# Design review: a nanobody against a Sulfolobaceae thiaminase-2/PQQC protein

The target is a thiaminase-2/PQQC domain-containing protein from Sulfolobaceae.

Target sequence: MLSEIRKEISELNSRILSHELFNSIETLKLFYDQQWYIVNHDLRSLAIMISRAKEQDEIDFFVSALHGDYEGLKILREIAEKKREPIPSVVSYTHYLAWLANYANPGEQVLGLVVNLPVWSYNCKRLVEKFKDKYDVRFLELFANVKVDEGMAEEIINRYKGRYLEIAKMIQYYEYEFWEGLKNVEKKGSI

Starting nanobody, numbered sequentially along the chain: EVQLVESGGGLVQPGRSLTLSCAASGSNYGIYRDGWYRQAPGKQRELVAAIFSTYKSYADSVKGRFTISRDNAKNSIYLQMNSLRPEDTALYYCARQHFFLPSLKYWGQGTQVTVSS

Modelled complex:
Amino acid sequence: MLSEIRKEISELNSRILSHELFNSIETLKLFYDQQWYIVNHDLRSLAIMISRAKEQDEIDFFVSALHGDYEGLKILREIAEKKREPIPSVVSYTHYLAWLANYANPGEQVLGLVVNLPVWSYNCKRLVEKFKDKYDVRFLELFANVKVDEGMAEEIINRYKGRYLEIAKMIQYYEYEFWEGLKNVEKKGSI
Amino acid sequence: EVQLVESGGGLVQPGRSLTLSCAASGSNYGIYRDGWYRQAPGKQRELVAAIFSTYKSYADSVKGRFTISRDNAKNSIYLQMNSLRPEDTALYYCARQHFFLPSLKYWGQGTQVTVSS
């Protein structure tokens, strides 16, 4: 199922993977403040997913995802300046995840958490290469290697009927908007 | 911190069975993917079997012969190795890693398995 879904969204994923990305340290600081907003929200969304989970393997999946985001939050607590406002196009992903947490079944929630991981991980890796000699990249390094055993994700997803392709398209649309939003702020700031 | 101690290695004849054990300490099993790796002389370390929650996976070379299991009460991971072959000869390591963040990983010291006539 995941491979079929990724085929259907491959054009959008290609645009995200080849996105120019931002280049300045000031935009990296903006990125950390946006991630501070996002991760704080995602922790609550994951807690809701845990509370609504039906099977032990679903609980274990969501607890591990929550712990992974908490590791990222510990780094952001140190390096995010926490002074910039959330940018709607950059943070819309976390609002959609909150919607999934409250209204979707566990299979749909697992898909929403997993479908973007290769794309997110790859772009974090690209940013590590841009900034590793210039600024603190510990948050990026942590997520540059995000990976899950997709066999387990497939078992949970297949347990439920759901709107899987629509959710995947929405998640990847928000991922694209995330990178575009950051780049657009960078372009405007240079003027 | 997580500490991992393997045991149960030894010399066995081809076709026999052996059970490896890995005792873990100081960690929450709920967030960790546990695995057995092996390294034969002159070769790279390779994944043999992994377990997270109820999900198990195996290298093709050991499917049907090896079984990974976990005892949560004892915080211990096991590898049941049946129908052992000379090519299974290796130093066997257990590892514990975060399911989503594989960079958060801990290794044991290893236990030797030798399959020889």
């Amino acid at each position: 199922m995941l491979s079929e879904i990724r085929k259907e969204i491959s054009e959008l994923n290609s645009r995200i993977l080849s996105h120019e990305l931002f280049n300045s340290i000031e935009t990296l600081k903006l990125f950390y403040d946006q991630q501070w907003y996002i991760v704080n929200h995602d922790l609550r969304s994951l807690a809701i997913m845990i509370s609504r989970a039906k099977e032990q393997d679903e609980i274990d999946f969501f607890v591990s995802a929550l712990h992974g985001d908490y590791e990222g939050l510990k780094i952001l607590r140190e390096i995010a300046e926490k002074k910039r406002e959330p940018i709607p196009s950059v943070v819309s992903y976390t609002h959609y995840l909150a919607w999934l947490a409250n209204y979707a079944n566990p299979g749909e929630q697992v898909l929403g958490l997993v479908v973007n991981l290769p794309v997110w991980s790859y772009n974090c890796k690209r940013l590590v290469e841009k900034f590793k000699d210039k600024y603190d990249v510990r948050f990026l390094e942590l997520f540059a290697n995000v990976k899950v055993d997709e066999g387990m994700a497939e078992e949970i997803i297949n347990r439920y009927k759901g709107r899987y392709l629509e959710i995947a398209k929405m998640i990847q649309y928000y991922e694209y908007e995330f990178w575009e939003g950051l780049k657009n702020v960078e372009k405007k700031g240079s003027i | 911190e997580v500490q991992l101690v393997e045991s149960g290695g030894g010399l066995v004849q081809p076709g026999r069975s052996l059970t490896l054990s890995c005792a873990a300490s100081g960690s929450n099993y709920g967030i960790y993917r546990d695995g057995w790796y092996r390294q034969a002389p002159g070769k790279q370390r390779e994944l043999v079997a992994a377990i997270f929650s109820t999900y198990k996976s195996y290298a093709d070379s050991v499917k049907g012969r090896f079984t990974i299991s976990r005892d949560n009460a004892k915080n211990s991971i096991y590898l049941q190795m049946n129908s052992l072959r000379p090519e299974d000869t290796a130093l066997y390591y257990c590892a514990r890693q975060h399911f989503f963040l594989p960079s958060l990983k801990y290794w044991g010291q290893g236990t030797q398995v030798t399959v020889s006539s």

All structures and outcomes here are model predictions, and none comes from an experiment.

## 1. Ser53→Arg

In the nanobody's CDR2, Ser53 rests against target Asp60 and hydrogen-bonds to it. The arginine mutant is a far poorer predicted binder, so the starting design remains the parent sequence. The model cannot place the mutant reliably. Arginine complements aspartate in charge, but it may be too long for this close approach.

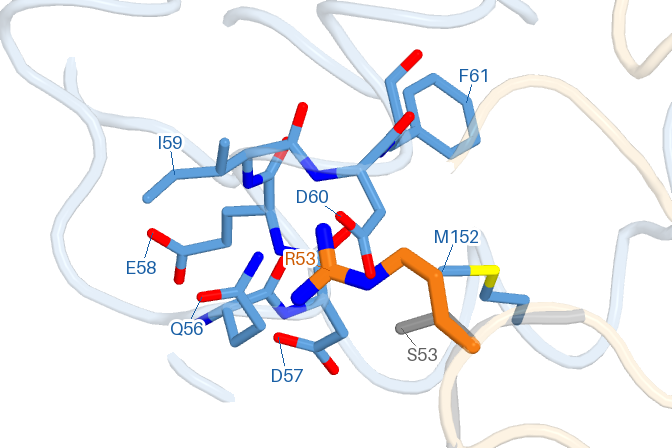
Ser53→Arg laid onto the parent's pose near target Asp57, Asp60 and Phe61, with the old side chain gray, the new one orange and target residues blue. The close-ups each come from a single predicted structure, whose polar contacts are dashed; the text goes by what most predictions agree on, which may be fewer bonds.

## 2. Ser57→Lys

Ser57 of CDR2 only grazes target Asp149. With lysine the modelled interface improves, and this mutant becomes the parent sequence. Lys57 forms a salt bridge with Asp149, plausibly because it supplies both reach and positive charge. Binder Ser103 also comes into contact with target Asn145.

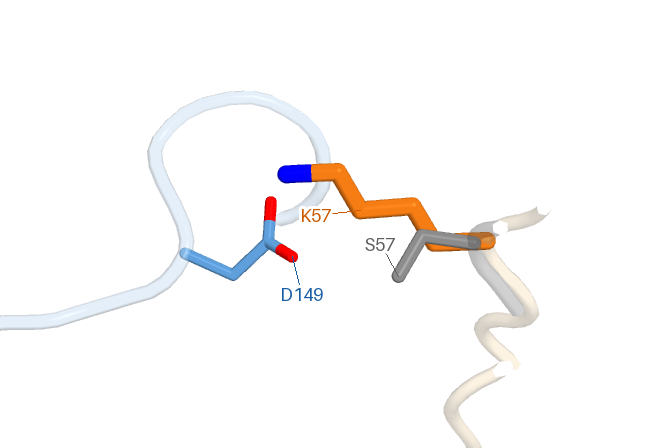
Ser57→Lys beside target Asp149.

## 3. Phe100→Tyr

Phe100 of CDR3 nestles among target Phe61, Ser64, Ala65, Leu117 and Val148, and its backbone hydrogen-bonds to that of Lys147. Tyrosine is predicted to be harmful and is dropped. The new ring reaches target Val146, but the Phe61 contact and backbone bond disappear. This largely nonpolar pocket probably accommodates an added hydroxyl poorly.

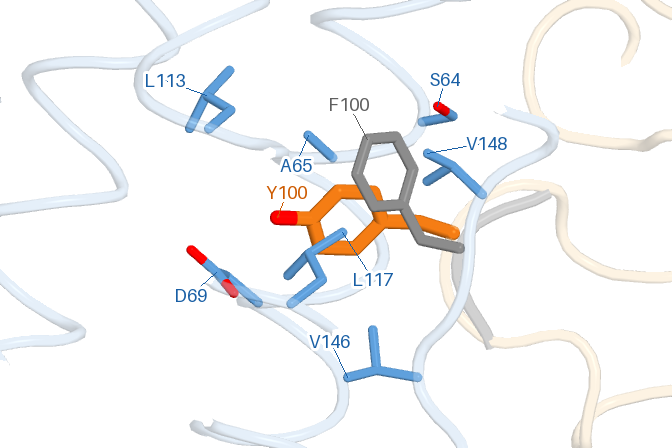
Phe100→Tyr among target Ser64, Ala65, Leu117, Val146 and Val148.

## 4. Ile31→Thr/Leu101→Val

Ile31 of CDR1 lies against target Val63, Ser64 and His67, while Leu101 of CDR3 touches Gly68, Glu71, Leu142, Phe143 and Val146. The double mutant is inferior by the score and is set aside. Thr31 loses His67, though its backbone bonds to Ser64, and Val101 keeps only Gly68 and Leu142. Nearby, binder Phe99 shifts its contacts, and Phe100 loses target Val148 and the backbone bond to Lys147. A shorter residue at 101 may unsettle the loop, but neither mutation is isolated here.

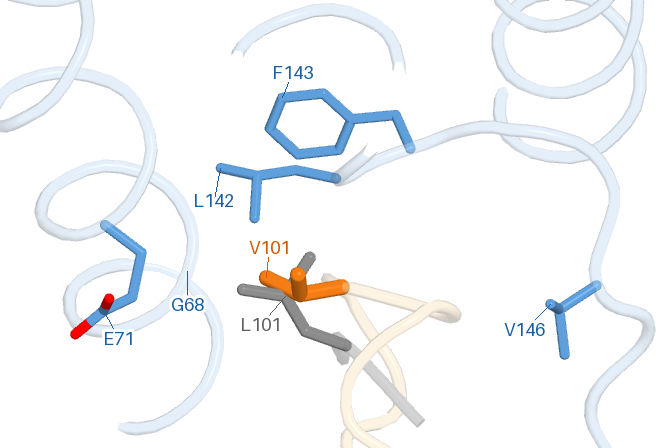
Leu101→Val with target Gly68, Glu71, Leu142, Phe143 and Val146.

## 5. Ser103→Asp

Ser103 in CDR3 touches target Asn145. Aspartate is predicted to be harmless but no real help, and the parent sequence stays. Asp103 adds a hydrogen bond to Asn145, while binder Pro102 loses contact with target Lys147. The bond may only repay the cost of drawing a carboxylate away from water.

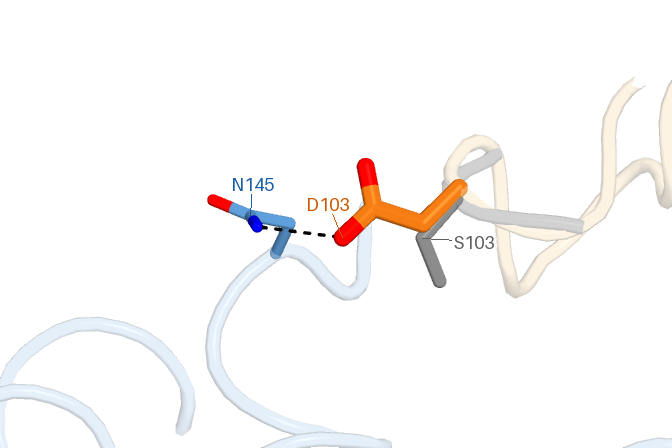
Ser103→Asp next to target Asn145.

## 6. Gly30→Ser

Gly30 in CDR1 has no consistent contact with the target. Serine leaves the score essentially unchanged and is not adopted. It just brushes target Asp60 and Val63, which suggests a position at the edge of the interface.

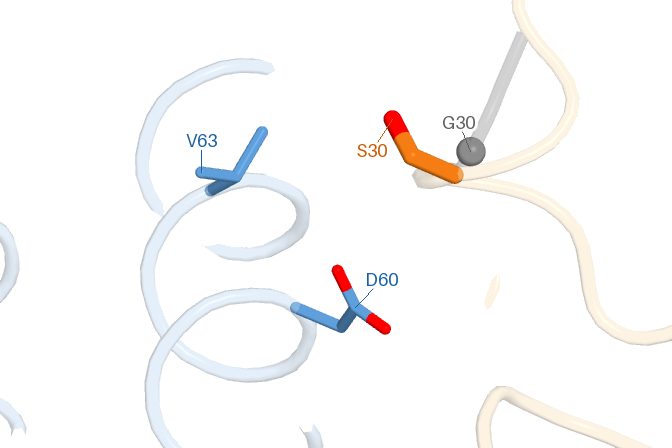
Gly30→Ser near target Asp60 and Val63.

## 7. Phe100→Val

Valine replaces the CDR3 ring that sits among target Phe61, Ser64, Ala65, Leu117 and Val148. The modelled interface deteriorates, so Phe100 stays. Val100 preserves the backbone bond to target Lys147 but no longer reaches Phe61 or Leu117. Together with the tyrosine result, this suggests that the pocket needs a side chain both large and nonpolar.

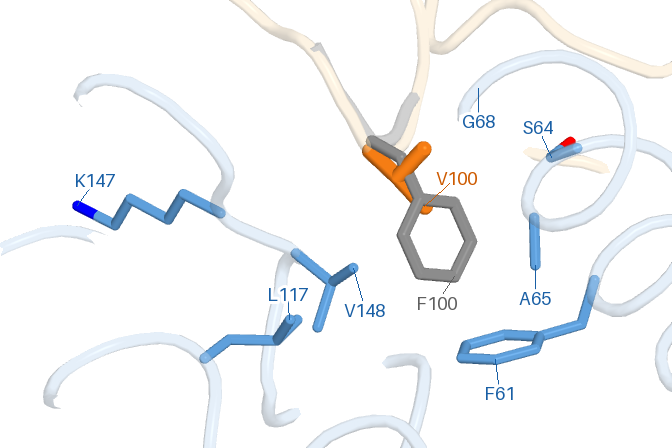
Phe100→Val among target Phe61, Ala65, Leu117, Lys147 and Val148.

## 8. Lys57→Arg

Lys57 in CDR2 makes a salt bridge with target Asp149. By the model, the arginine mutant is less likely to bind, and lysine is retained. Arg57 forms the same bridge, and the backbone of binder Ile31 gains a hydrogen bond to target Ser64, so the contacts do not explain the decline.

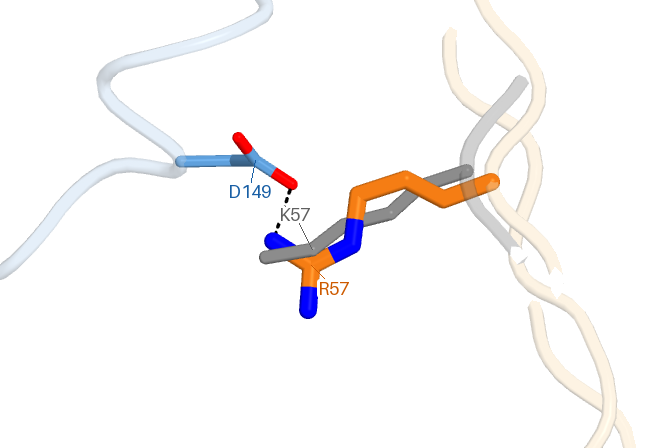
Lys57→Arg beside target Asp149.

## 9. Tyr55→His/Pro102→Val

Tyr55 of CDR2 hydrogen-bonds to target Asp149 and lies along Gly151, Met152 and Glu155. Pro102 of CDR3 touches target Asn145 and Lys147. The mutant is about level by the score, leaving the parent sequence in place. His55 gives up Asp149 and Gly151 but hydrogen-bonds to target Asp57 and Glu155. Val102 keeps proline's neighbours and adds a backbone bond to Asn145. Elsewhere, binder Phe52 and Leu101 lose target Ser64 and Val146 respectively, so gains and losses may cancel.

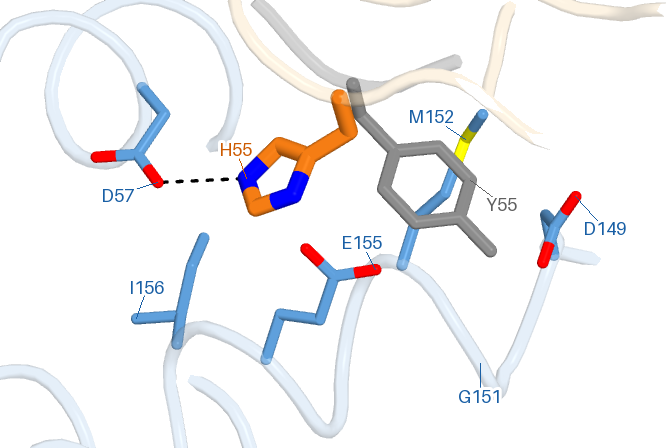
Tyr55→His with target Asp57, Asp149, Met152 and Glu155.

## 10. Phe52→Lys/Tyr55→His

In CDR2, Phe52 covers target Asp60, Phe61, Ser64 and Met152, while Tyr55 contacts Asp149, Gly151, Met152 and Glu155. The pair is predicted to be very harmful and is discarded. Lys52 hydrogen-bonds to Ser64 and touches Met152, and His55 bonds to Glu155, but binder Lys57 loses its salt bridge. Since His55 is tolerated in mutant 9, the likelier cause is a charge at 52 where a ring lay against nonpolar Phe61 and Met152, although that mutation is not tested alone.

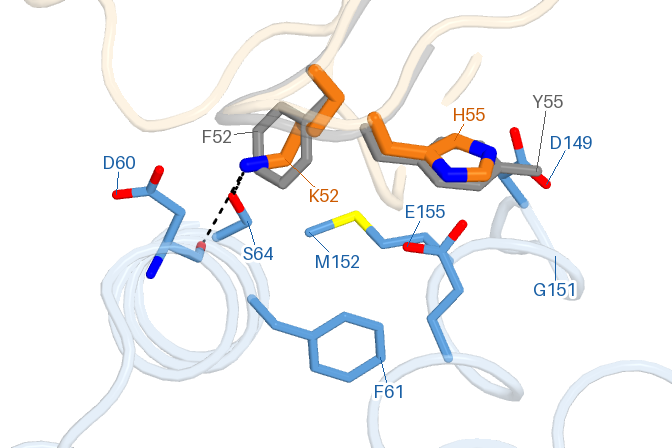
Phe52→Lys/Tyr55→His near target Asp60, Phe61, Ser64, Met152 and Glu155.

## 11. Phe52→Met

Here Phe52 changes alone, removing its ring from target Asp60, Phe61, Ser64 and Met152. The mutant is a comparable predicted binder and does not replace the parent sequence. Met52 keeps only Asp60 and Met152. A sizeable nonpolar side chain seems sufficient here, even without aromaticity.

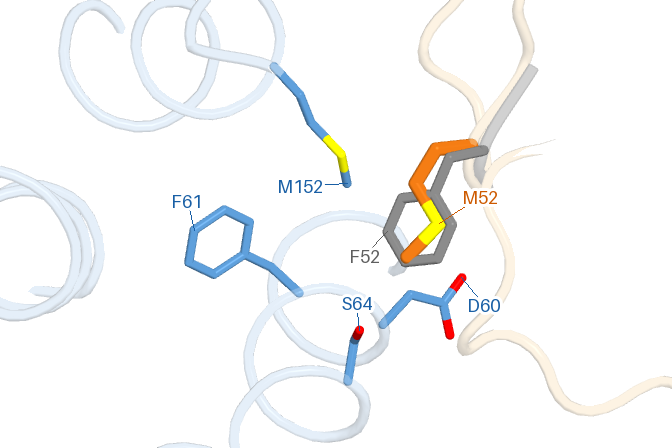
Phe52→Met with target Asp60, Phe61, Ser64 and Met152.

## 12. Phe52→Ala/Phe99→Tyr

Phe52 of CDR2 and Phe99 of CDR3 both lean on target Phe61 and Met152. The former also touches Asp60 and Ser64, the latter Val148 and Asp149. Changing both gives a poorer predicted binder, which is not kept. Ala52 hardly reaches Met152, and Tyr99 trades Val148 and Asp149 for Asp60 and Ser64. The tyrosine may be drifting into space vacated at 52, but the two effects cannot be separated.

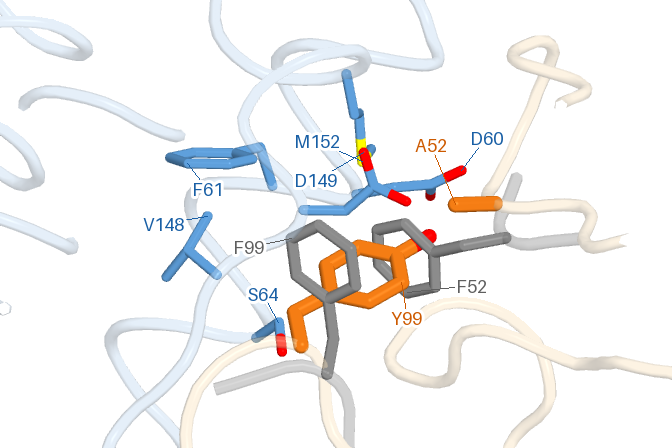
Phe52→Ala/Phe99→Tyr around target Asp60, Phe61, Val148 and Met152.

## 13. Phe99→Ile

Isoleucine replaces the CDR3 ring that contacts target Phe61, Val148, Asp149 and Met152. The mutation is predicted to be roughly neutral, and the parent sequence is unchanged. Ile99 retains Phe61 and Met152 and picks up Ser64, while losing Val148 and Asp149. Nonpolar cover for Phe61 and Met152 may be this position's main contribution.

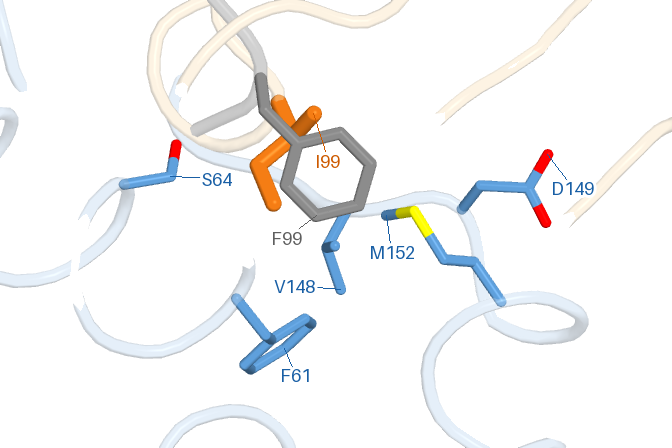
Phe99→Ile with target Phe61, Ser64, Val148, Asp149 and Met152.

## 14. Leu101→Thr/Ser103→Ile

Within CDR3, Leu101 spans target Gly68, Glu71, Leu142, Phe143 and Val146, and Ser103 touches Asn145. The modelled interface deteriorates, and both mutations are dropped. Thr101 reaches only Gly68 and Leu142, Ile103 meets Leu142 instead of Asn145, and binder Phe100 loses its backbone bond to target Lys147. The resemblance to mutant 4 suggests that short, beta-branched residues suit position 101 poorly, though each case includes a second mutation.

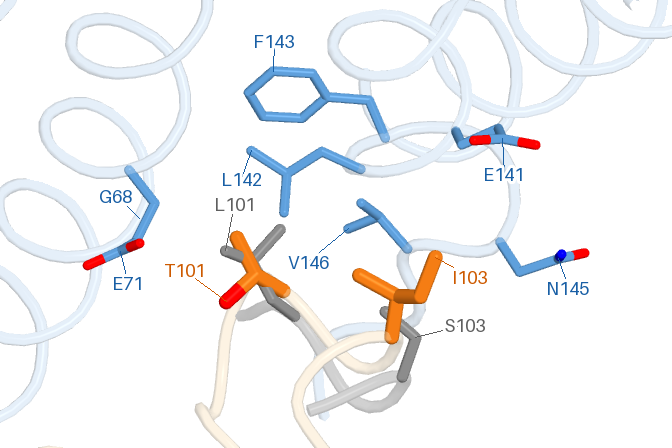
Leu101→Thr/Ser103→Ile near target Gly68, Leu142, Phe143, Asn145 and Val146.

## 15. Ile31→Thr/Phe100→Tyr

Ile31 of CDR1 rests on target Val63, Ser64 and His67, and Phe100 of CDR3 fills the pocket lined by Phe61, Ser64, Ala65, Leu117 and Val148. This mutant is far inferior by the score and is rejected. Thr31 keeps the same neighbours, while Tyr100 loses Phe61 and Ser64 and gains Val146. The decline exceeds that of Phe100→Tyr alone, implying that threonine adds a cost in this setting, perhaps through its smaller nonpolar surface.

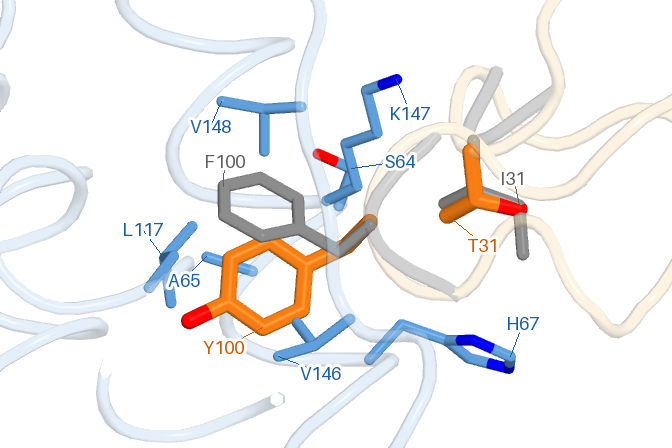
Ile31→Thr/Phe100→Tyr with target Ser64, Ala65, His67, Leu117 and Val148.

## 16. Tyr55→His/Lys105→Ala

Tyr55 in CDR2 bonds to target Asp149 and touches Gly151, Met152 and Glu155, whereas Lys105 in CDR3 makes no lasting target contact. The mutant is superior by the score and becomes the parent sequence. His55 lies against Met152 and hydrogen-bonds to Glu155, and Ala105 likewise has no lasting contact. Binder Ile31 gains a backbone bond to target Ser64, while Leu101 loses target Glu71. His55 brings no net gain in mutant 9, so removing Lys105 may help indirectly, but neither mutation can be credited alone.

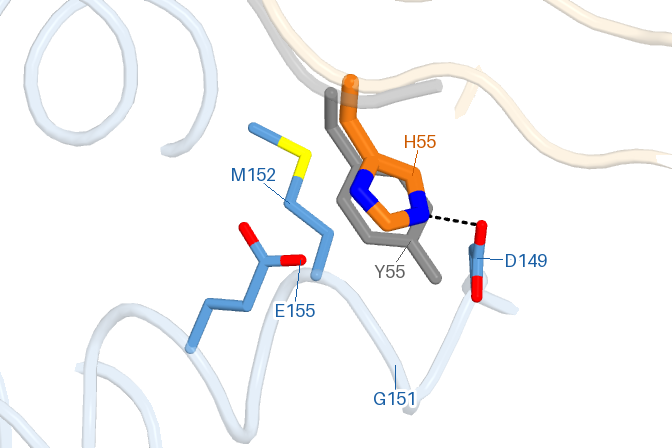
Tyr55→His beside target Asp149, Gly151, Met152 and Glu155.

## 17. Phe99→Arg

In the new parent sequence, Phe99 of CDR3 still contacts target Phe61, Val148, Asp149 and Met152. Arginine makes the nanobody much less likely to bind, by the model, and is not carried forward. Arg99 touches Ser64 and hydrogen-bonds to the backbone of Asp149, but abandons Phe61, Val148 and Met152. Isoleucine loses Val148 without harm, so leaving Phe61 and Met152, or bringing a charge near them, is the likelier problem.

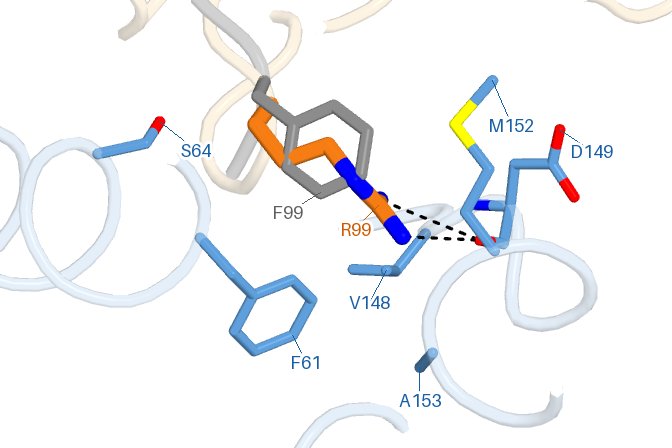
Phe99→Arg among target Phe61, Ser64, Val148, Asp149 and Met152.

## The resulting design and what the target favors

The best design is mutant 16, which carries Tyr55→His/Ser57→Lys/Lys105→Ala. It is a far better predicted binder than the starting nanobody, and its interface is modelled with confidence.

Final sequence: EVQLVESGGGLVQPGRSLTLSCAASGSNYGIYRDGWYRQAPGKQRELVAAIFSTHKKYADSVKGRFTISRDNAKNSIYLQMNSLRPEDTALYYCARQHFFLPSLAYWGQGTQVTVSS

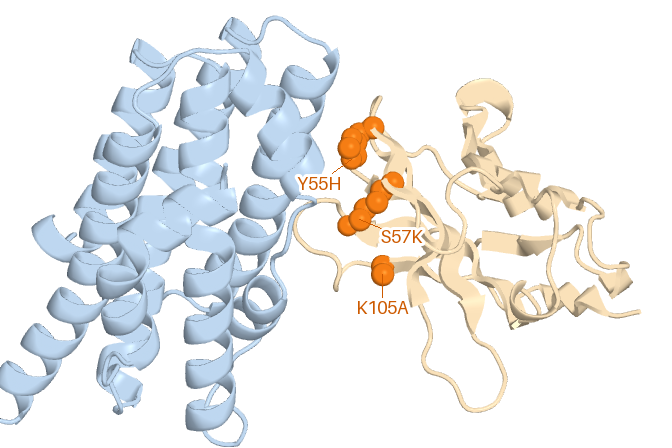
The final complex, with the target pale blue, the nanobody pale orange, and His55, Lys57 and Ala105 as orange spheres.

The predictions favor a nonpolar core built around CDR3. Binder position 100 prefers phenylalanine in the pocket formed by target Phe61, Ala65, Leu117 and Val148, and position 101 appears to need leucine's reach toward target Phe143 and Val146. Binder positions 52 and 99 favor substantial hydrophobic side chains near target Phe61 and Met152, with methionine tolerated at 52 and isoleucine at 99. In CDR1, isoleucine looks preferable to threonine at 31. Binder His98 hydrogen-bonds to target His67 and the nearby backbone, but alternatives to it are untested.

Around this core, the predictions favor particular polar partners for the target's acidic residues: a small Ser53 at Asp60, Lys57 near Asp149, and His55 at Glu155 when combined with Ala105. The salt bridge that appears with Lys57 is not among the final model's main contacts, so the preference for lysine is firmer than its explanation.

The model disfavors positive charge at binder position 99 and probably 52, arginine at 53 or 57, tyrosine or valine at 100, and probably short side chains at 52 and 101. New polar contacts at the rim, as with Asp103, offer little predicted benefit, and in these mutants they do not make up for replacing a core hydrophobic residue with a charged one.